# Side-chain substitutions in an antibody Fv against a HigA antitoxin

Target, a bacterial HigA-family addiction module antidote protein: MKESQSITSGEILLEKFMKPHGLSQYALAKELAVSPMRISEIVRGKRAITADTALRLGIYFGTGPDYWLRIQSECDLRKARLQAGKKIAHKVKPRVVAA

Starting Fv: VH: DVQLKQSGPGLVQPSQSLSITCTVSGFSLTSYDVHWVRQSPGKGLEWLGVILVGGTTKYNAAFISRLTISKDNSKSQVFFKMNSLQANDTGIYYCGRSRPGFRIDYWGQGTSVTVSS VL: DIQMTQTTSSLSASLGDRVTISCRASQDIWYLLNWYQQKPDGTVKLLIYYATNLQSGVPSRFSGSGSGTDYSLTISNLEQEDIATYFCQQGFGERVTFGGGTKLEIK

Co-folded model of the target and the binder:
């Protein structure tokens, strides 16, 4: 409960880049030359922002692609930690290097 | 070529209204939002509100009762009006063009406003 | 509202120094962090947007870094023209908020 939980890259796209400017999912899909289903799935958190989508978003919004890939990577890592972080830490030990 | 030029009075009497016109060039008000920000000794930089490309406005709740932002796209002008000024409204008032994520990439020169007692 | 804290209000450095200015948000702002330079005459310019992107026309000695709640602006090879006040600003919340500013002086 100390961190924002469950926020997705699609939520950031929707809430910070689309809604403030009245940009619909359909209109964005047209501007990016992708299917409306791709945008819908990203916004709903069912599809990751891949390199292809990041390039398109980077051009359209003037962010560059790295912003979107960074956002996506951070969301993925947080989700993995919440879902399996303790289990992974139990099963995987650091490589020990003899001093 | 992107410019935001501000006009308006610098000295205002208590309880009077402040009006500032932000005249833009090098871009269209149909393509960019315009924000208003002030800087005061007591509160530093403070966001006041925004007018979106479609004409919808959003205001900082602390100012909503006395602030009106409007625009005329054909004249490339954004209008800022704030009523009932008091001494703590003294500061520098800026307009700024925004891109998504509230990125203000170009600022006006600022309008210095003094509310004398 | 998301509060932005710049704990250092003023800073002195020598020409050629590397200077780092810190900014902390009251919650995660997901890299929606911008840096602005305000010159003594009151003019304001965007330097860095979305935490790390250099605005067109800004010298490459300026850079941004950070994540989560903690962000930084670095100025390498400090020049006389860098005398200014530097503000961070978050764009994640419903309302835009700014840090209190860090005034940079050359000694």
């Amino acid at each position: 409960m100390k961190e924002s939980q469950s926020i997705t890259s699609g939520e950031i796209l929707l809430e910070k880049f689309m809604k403030p400017h009245g940009l619909s999912q359909y209109a964005l899909a047209k501007e990016l030359a992708v299917s409306p289903m791709r945008i819908s799935e990203i916004v709903r958190g069912k599809r990751a922002i891949t390199a292809d989508t990041a390039l398109r978003l980077g051009i359209y919004f003037g962010t560059g692609p790295d912003y979107w890939l960074r956002i996506q990577s951070e969301c993925d890592l947080r989700k993995a930690r919440l879902q399996a972080g303790k289990k992974i830490a139990h099963k995987v030990k650091p490589r020990v290097v003899a001093a | 070529d992107v410019q935001l030029k501000q006009s308006g009075p610098g000295l205002v009497q208590p309880s009077q209204s402040l009006s500032i016109t932000c005249t833009v060039s090098g871009f269209s008000l149909t393509s960019y939002d315009v924000h208003w920000v002030r800087q005061s000794p007591g509160k530093g930089l403070e966001w006041l509100g925004v007018i979106l490309v479609g004409g919808t406005t959003k205001y900082n709740a602390a100012f909503i009762s006395r602030l009106t932002i409007s625009k005329d796209n054909s004249k490339s002008q954004v209008f800022f009006k704030m009523n009932s000024l008091q001494a703590n409204d003294t500061g520098i008032y800026y307009c700024g063009r925004s891109r998504p994520g509230f990125r203000i990439d170009y600022w006006g020169q600022g309008t210095s406003v003094t509310v004398s007692s | 509202d998301i509060q932005m804290t710049q704990t250092t209000s003023s800073l002195s450095a020598s020409l050629g120094d590397r200077v780092t200015i810190s900014c902390r948000a009251s919650q995660d702002i997901w890299y929606l962090l911008n840096w602005y330079q305000q010159k003594p005459d009151g003019t304001v310019k965007l330097l860095i947007y979305y935490a790390t992107n250099l605005q067109s026309g800004v010298p490459s000695r300026f850079s941004g870094s950070g994540s989560g709640t903690d962000y930084s602006l670095t100025i390498s090879n400090l020049e006389q023209e860098d005398i200014a006040t530097y503000f961070c600003q978050q764009g994640f919340g419903e309302r835009v908020t700014f840090g209190g500013g860090t005034k940079l002086e050359i000694k």

The site spans target helices bearing Lys16, Phe17, Phe61 and Tyr67 through Arg78, along with loop residues including Pro20, His21, Gly62 and Thr63. Antibody residues are marked HC (heavy chain) or LC (light chain) and numbered sequentially along each chain; unmarked residues belong to the target.

All structures and binding effects are computed, and none has been tested experimentally. Each design is built on and compared with the incumbent, the best design so far.

## HC Pro100Gln and LC Phe92Tyr

HC Pro100 in CDR-H3 rests against Phe17, His21 and Phe61, while LC Phe92 in CDR-L3 contacts Ile7 and Lys16. Replacing both is predicted to impair binding severely. No reliable pose emerges. Added polarity at these largely nonpolar contacts may be responsible, but the substitutions cannot be judged separately.

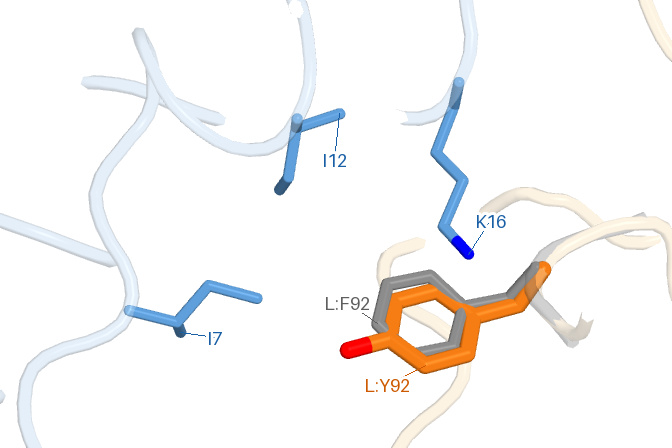
LC Phe92Tyr overlaid on the earlier pose near Ile7, Ile12 and Lys16, with the old side chain gray, the new one orange and target residues blue. Each close-up shows one of several predicted models, with close polar atoms joined by dashes; the text counts only contacts that most of the models share.

## HC Leu52Met

HC Leu52 in CDR-H2 only grazes Pro20. Methionine is predicted to be neutral, and the incumbent stands. The contact remains marginal, as might be expected from a similarly sized nonpolar residue.

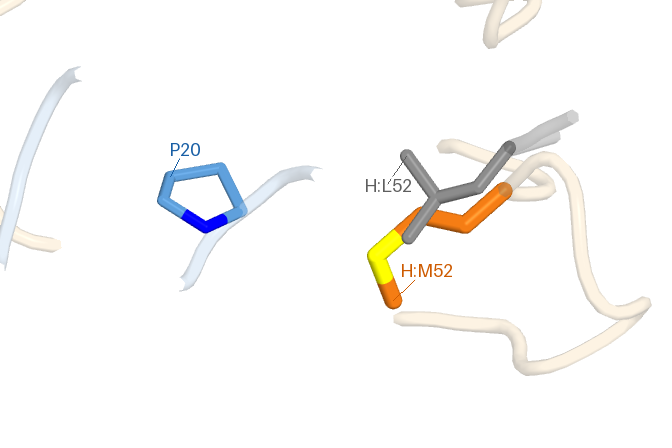
HC Leu52Met beside Pro20.

## HC Asp33Ile

HC Asp33 in CDR-H1 hydrogen-bonds to His21. With isoleucine, the modelled interaction gets stronger, and this design becomes the incumbent. HC Ile33 lies against the rings of Pro20 and His21. New backbone hydrogen bonds join HC Val53 to Pro20 and HC Gly101 to Lys16, although HC Arg103 loses its bond to Gly62. A compact hydrophobe apparently seats this target loop better than a carboxylate does.

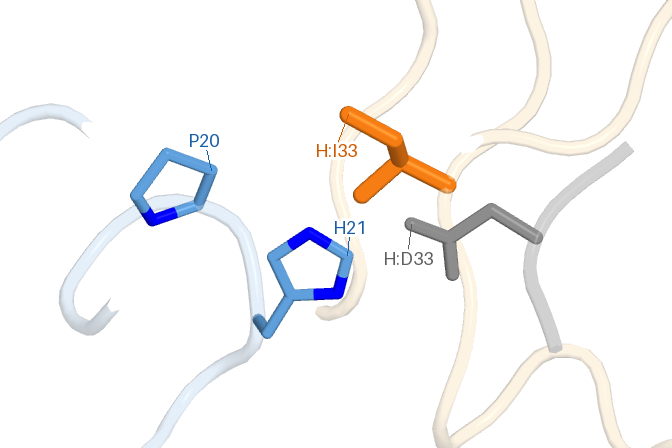
HC Asp33Ile with Pro20 and His21.

## LC Asn53Glu

LC Asn53 in CDR-L2 hydrogen-bonds to the Thr63 backbone. Glutamate is disfavored by the calculation. It loses that bond and only brushes Thr63 and Arg70, forming no salt bridge. The shorter amide, which can donate as well as accept hydrogen bonds, probably suits the backbone better.

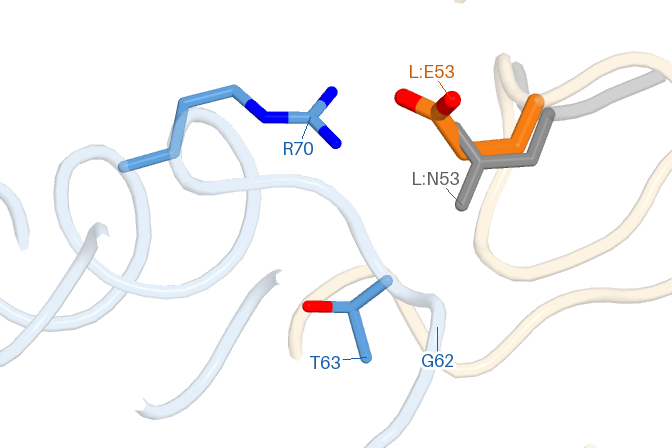
LC Asn53Glu near Gly62, Thr63 and Arg70.

## HC Arg103Val and LC Tyr31Ser

HC Arg103 in CDR-H3 now has little contact with Phe61 and Gly62. LC Tyr31 in CDR-L1 lies along Tyr67, Arg70, Ile71 and Glu74, hydrogen-bonding to the last. The pair of substitutions is predicted to improve binding, and both are carried forward. HC Val103 makes no persistent contact, while LC Ser31 stays against Tyr67 and hydrogen-bonds to Arg70. A small hydroxyl may suit this helix face, but either substitution could account for the gain.

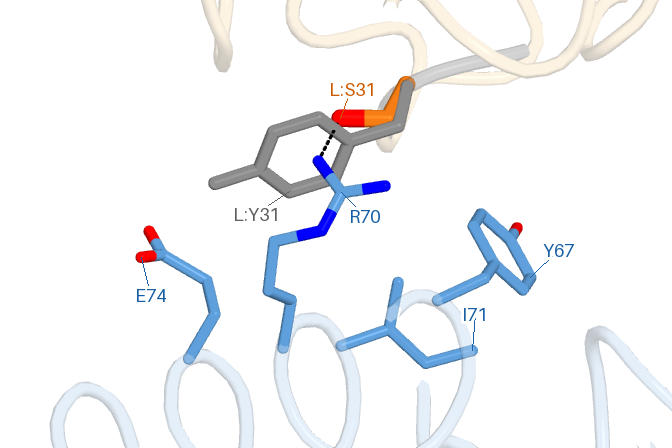
LC Tyr31Ser with Tyr67, Arg70, Ile71 and Glu74.

## HC Pro100Phe and LC Gly93Trp

HC Pro100 contacts Phe17, His21 and Phe61, and the backbone of LC Gly93 in CDR-L3 hydrogen-bonds to Lys16. Aromatic residues at both positions are computed to be highly unfavorable. HC Phe100 keeps the same neighbors and adds a backbone bond to His21, but LC Trp93 loses its bond and HC Phe102 leaves Lys16. Either ring could be crowding that lysine's surroundings.

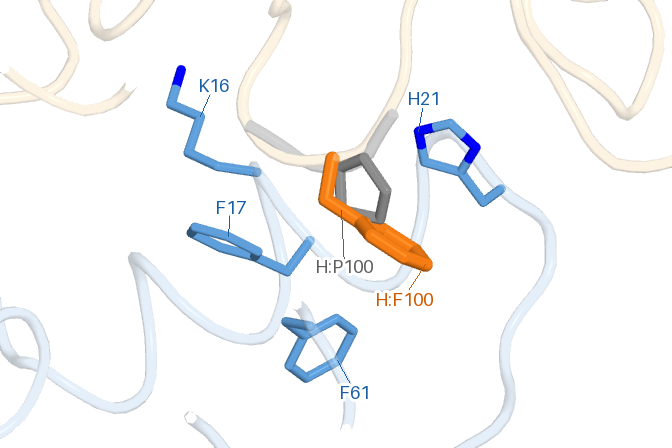
HC Pro100Phe among Lys16, Phe17, His21 and Phe61.

## HC Gly54Lys

HC Gly54 in CDR-H2 has no lasting target contact. Lysine leaves predicted binding essentially unchanged and is not retained. It just reaches Gly22 and presumably stays mostly in solvent.

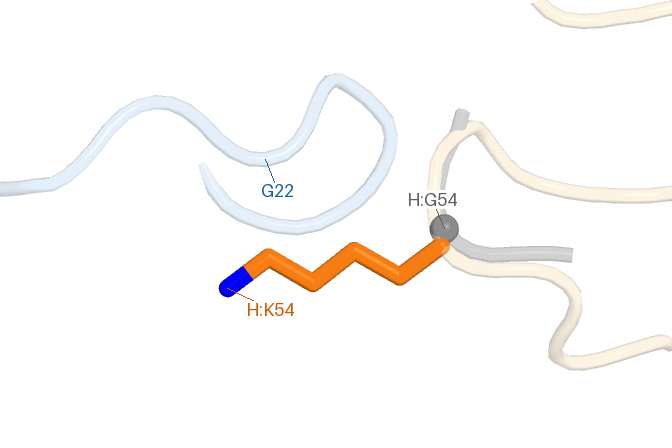
HC Gly54Lys near Gly22.

## HC Ile33Tyr and HC Leu52Trp

Both original residues touch Pro20, and HC Ile33 also meets His21. Enlarging them together makes the modelled interaction much weaker. The aromatics reach the same partners, but HC Val53 loses its backbone bond to Pro20, and HC Phe102 separates from Lys16 and Pro20. Their combined bulk likely holds the target loop away.

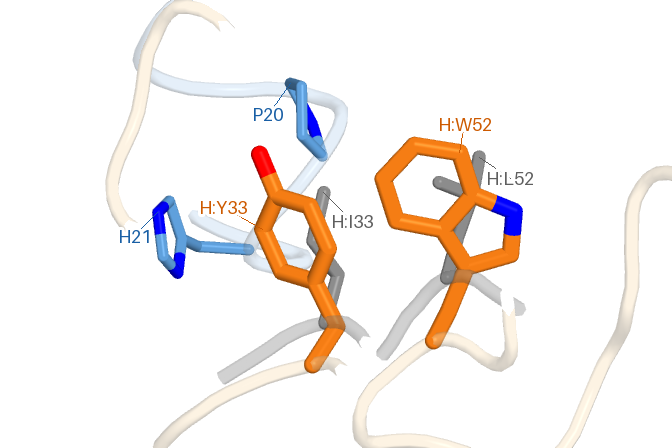
HC Ile33Tyr and HC Leu52Trp with Pro20 and His21.

## HC Ser31Leu and HC Val53Lys

HC Ser31 in CDR-H1 makes a backbone hydrogen bond with His21. HC Val53 in CDR-H2 leans on that histidine and bonds to the Pro20 backbone. The double substitution is predicted to be strongly deleterious. HC Leu31 disengages, and HC Lys53, still against His21, bonds to its backbone instead of that of Pro20. The longer side chains may disturb the loop's fit, though their separate effects are unknown.

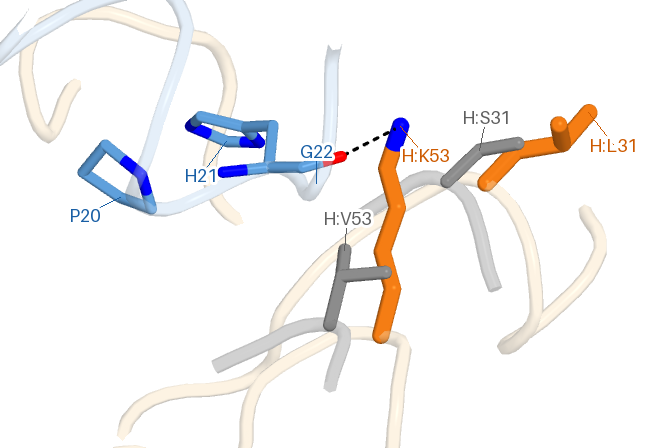
HC Val53Lys and HC Ser31Leu near Pro20, His21 and Gly22.

## HC Ile33Asp

This substitution restores the starting residue where HC Ile33 contacts Pro20 and His21. The calculation strongly disfavors it. Aspartate scarcely reaches His21, and HC Ser31 and HC Val53 lose their hold on the loop. This supports the inference that isoleucine helps its neighbors engage.

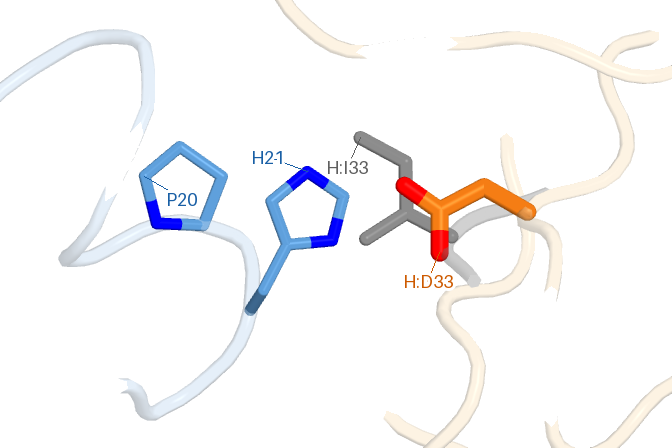
HC Ile33Asp with Pro20 and His21.

## HC Phe102Leu

HC Phe102 in CDR-H3 lies against Lys16 and Pro20. Leucine is predicted to impair binding sharply. It keeps neither contact, and the HC Val53 bond to Pro20 also disappears. Hydrophobicity alone seems insufficient without the ring's reach and flat face.

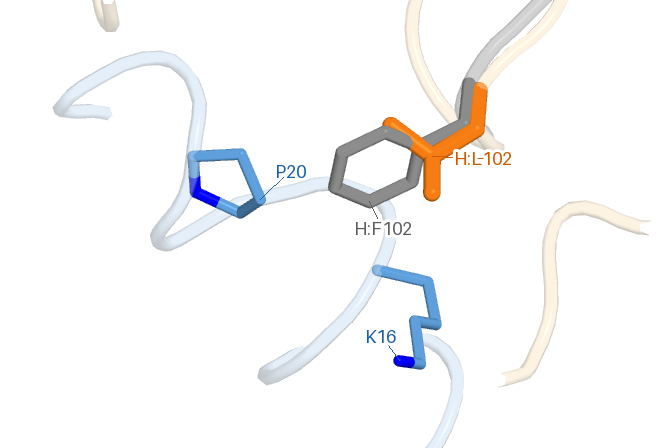
HC Phe102Leu with Lys16 and Pro20.

## LC Gly93Ser

LC Gly93 hydrogen-bonds to Lys16 through its backbone. Serine is computed to be very unfavorable. That bond is lost, as is the one from LC Ser31 to Arg70. Such a cost from a small side chain suggests tight space or a loop conformation that favors glycine.

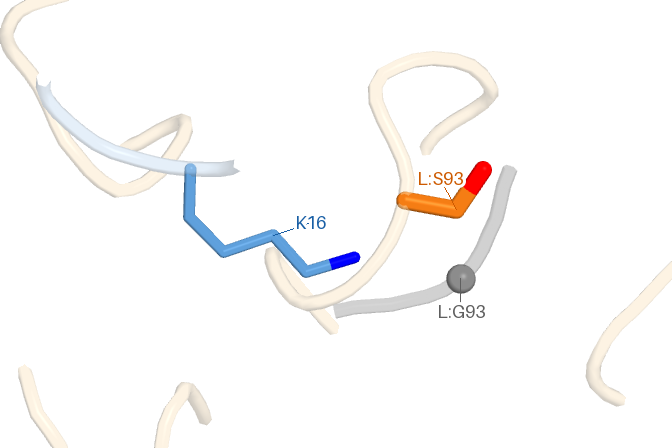
LC Gly93Ser beside Lys16.

## LC Tyr50Thr

LC Tyr50 in CDR-L2 contacts Phe17 and Thr63. Threonine is predicted to be beneficial and joins the incumbent. It only skims Thr63, Tyr67 and Arg70, while framework residue LC Tyr49 gains a hydrogen bond to the Gly62 backbone. That bond also appears in disfavored designs, so the contacts do not fully explain the gain; relief of crowding is one possibility.

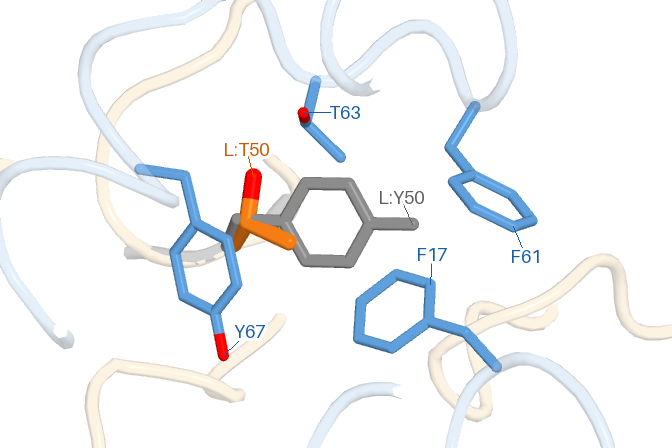
LC Tyr50Thr near Phe17, Phe61, Thr63 and Tyr67.

## LC Gly93Pro

Proline replaces LC Gly93, whose backbone still bonds to Lys16. The modelled interaction gets weaker. LC Pro93 keeps the bond, but the neighboring one to Lys16 shifts from LC Phe92 to LC Gly91. As with serine and tryptophan, the loop may accommodate a side chain poorly here.

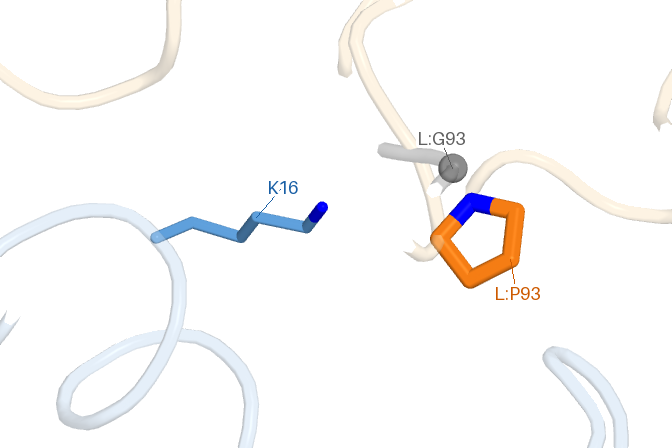
LC Gly93Pro beside Lys16.

## HC Val53Ile and HC Gly101Ser

HC Val53 touches His21 and bonds to the Pro20 backbone, while HC Gly101 in CDR-H3 bonds to the Lys16 backbone. These modest enlargements are together predicted to be deleterious. Both bonds survive and HC Ser101 reaches Phe17, but HC Ser31 loses its His21 bond and HC Phe102 leaves Lys16. One or both positions may have little room to spare.

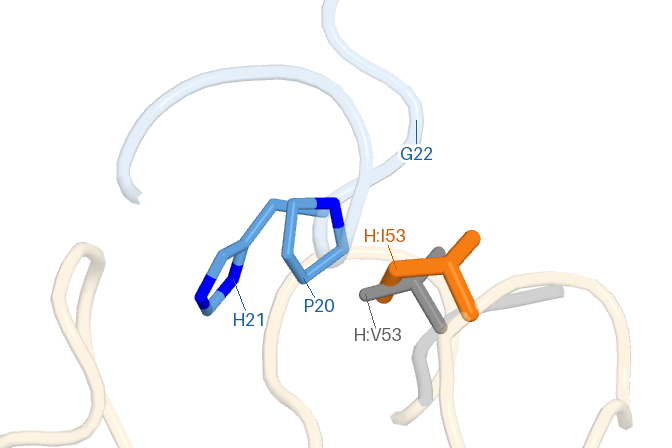
HC Val53Ile near Pro20, His21 and Gly22.

## HC Gly101Pro and LC Phe92Tyr

Both original residues make backbone hydrogen bonds with Lys16, and LC Phe92 also contacts Met1, Ser4 and Ile7. The combination is disfavored by the calculation. HC Pro101 touches Lys16 and Phe17 but, lacking an amide hydrogen, loses the bond. LC Tyr92 keeps its bond yet leaves Met1 and Ser4, and LC Gly93 releases Lys16. The lost bonds plausibly matter, but neither substitution is tested alone.

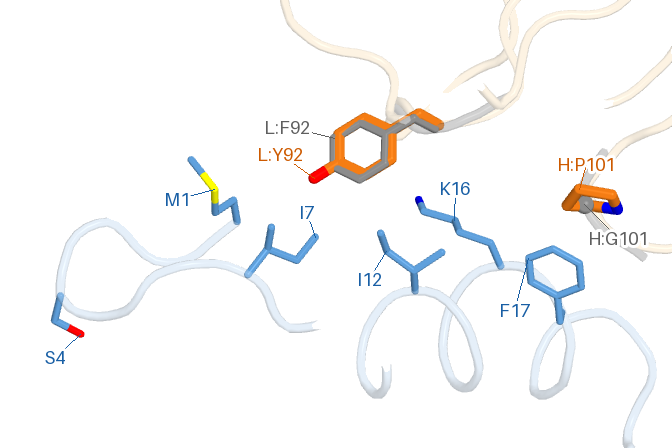
LC Phe92Tyr and HC Gly101Pro with Met1, Ser4, Ile7, Ile12, Lys16 and Phe17.

## The resulting Fv

The best design carries HC Asp33Ile, HC Arg103Val, LC Tyr31Ser and LC Tyr50Thr. It is predicted to bind far better than the starting Fv, and its interface is modelled with confidence.

Final sequence: VH: DVQLKQSGPGLVQPSQSLSITCTVSGFSLTSYIVHWVRQSPGKGLEWLGVILVGGTTKYNAAFISRLTISKDNSKSQVFFKMNSLQANDTGIYYCGRSRPGFVIDYWGQGTSVTVSS VL: DIQMTQTTSSLSASLGDRVTISCRASQDIWSLLNWYQQKPDGTVKLLIYTATNLQSGVPSRFSGSGSGTDYSLTISNLEQEDIATYFCQQGFGERVTFGGGTKLEIK

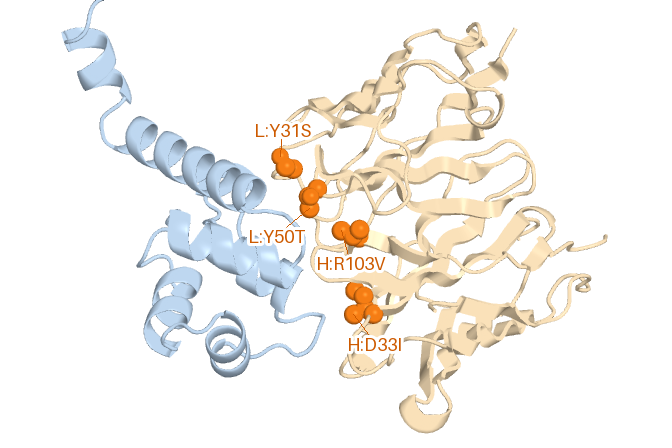
The final complex, with the target pale blue, the Fv pale orange and side chains that differ from the start as orange spheres.

## What the target asks of a binder

Around Pro20 and His21, the predictions favor a compact hydrophobe at HC Ile33 and an aromatic ring at HC Phe102, with HC Ser31 and HC Val53 supplying backbone hydrogen bonds. HC Pro100 covers Phe17 and Phe61. Lys16 is held by the backbones of HC Gly101, LC Phe92 and LC Gly93, and glycine is preferred to every alternative tried at the last of these.

On the helical face, LC Trp30 spans Ile7, Ile12, Ile71 and Cys75, LC Leu32 meets Phe17 and Tyr67, and LC Asp28 forms a salt bridge with Arg78, although none of the three is varied. Near Thr63 and Arg70, the calculations favor small polar residues: LC Thr50, LC Asn53 and, with less certainty, LC Ser31.

The predictions argue against acidic replacements for HC Ile33 or LC Asn53, and against added bulk that disturbs the contacts from Lys16 to His21.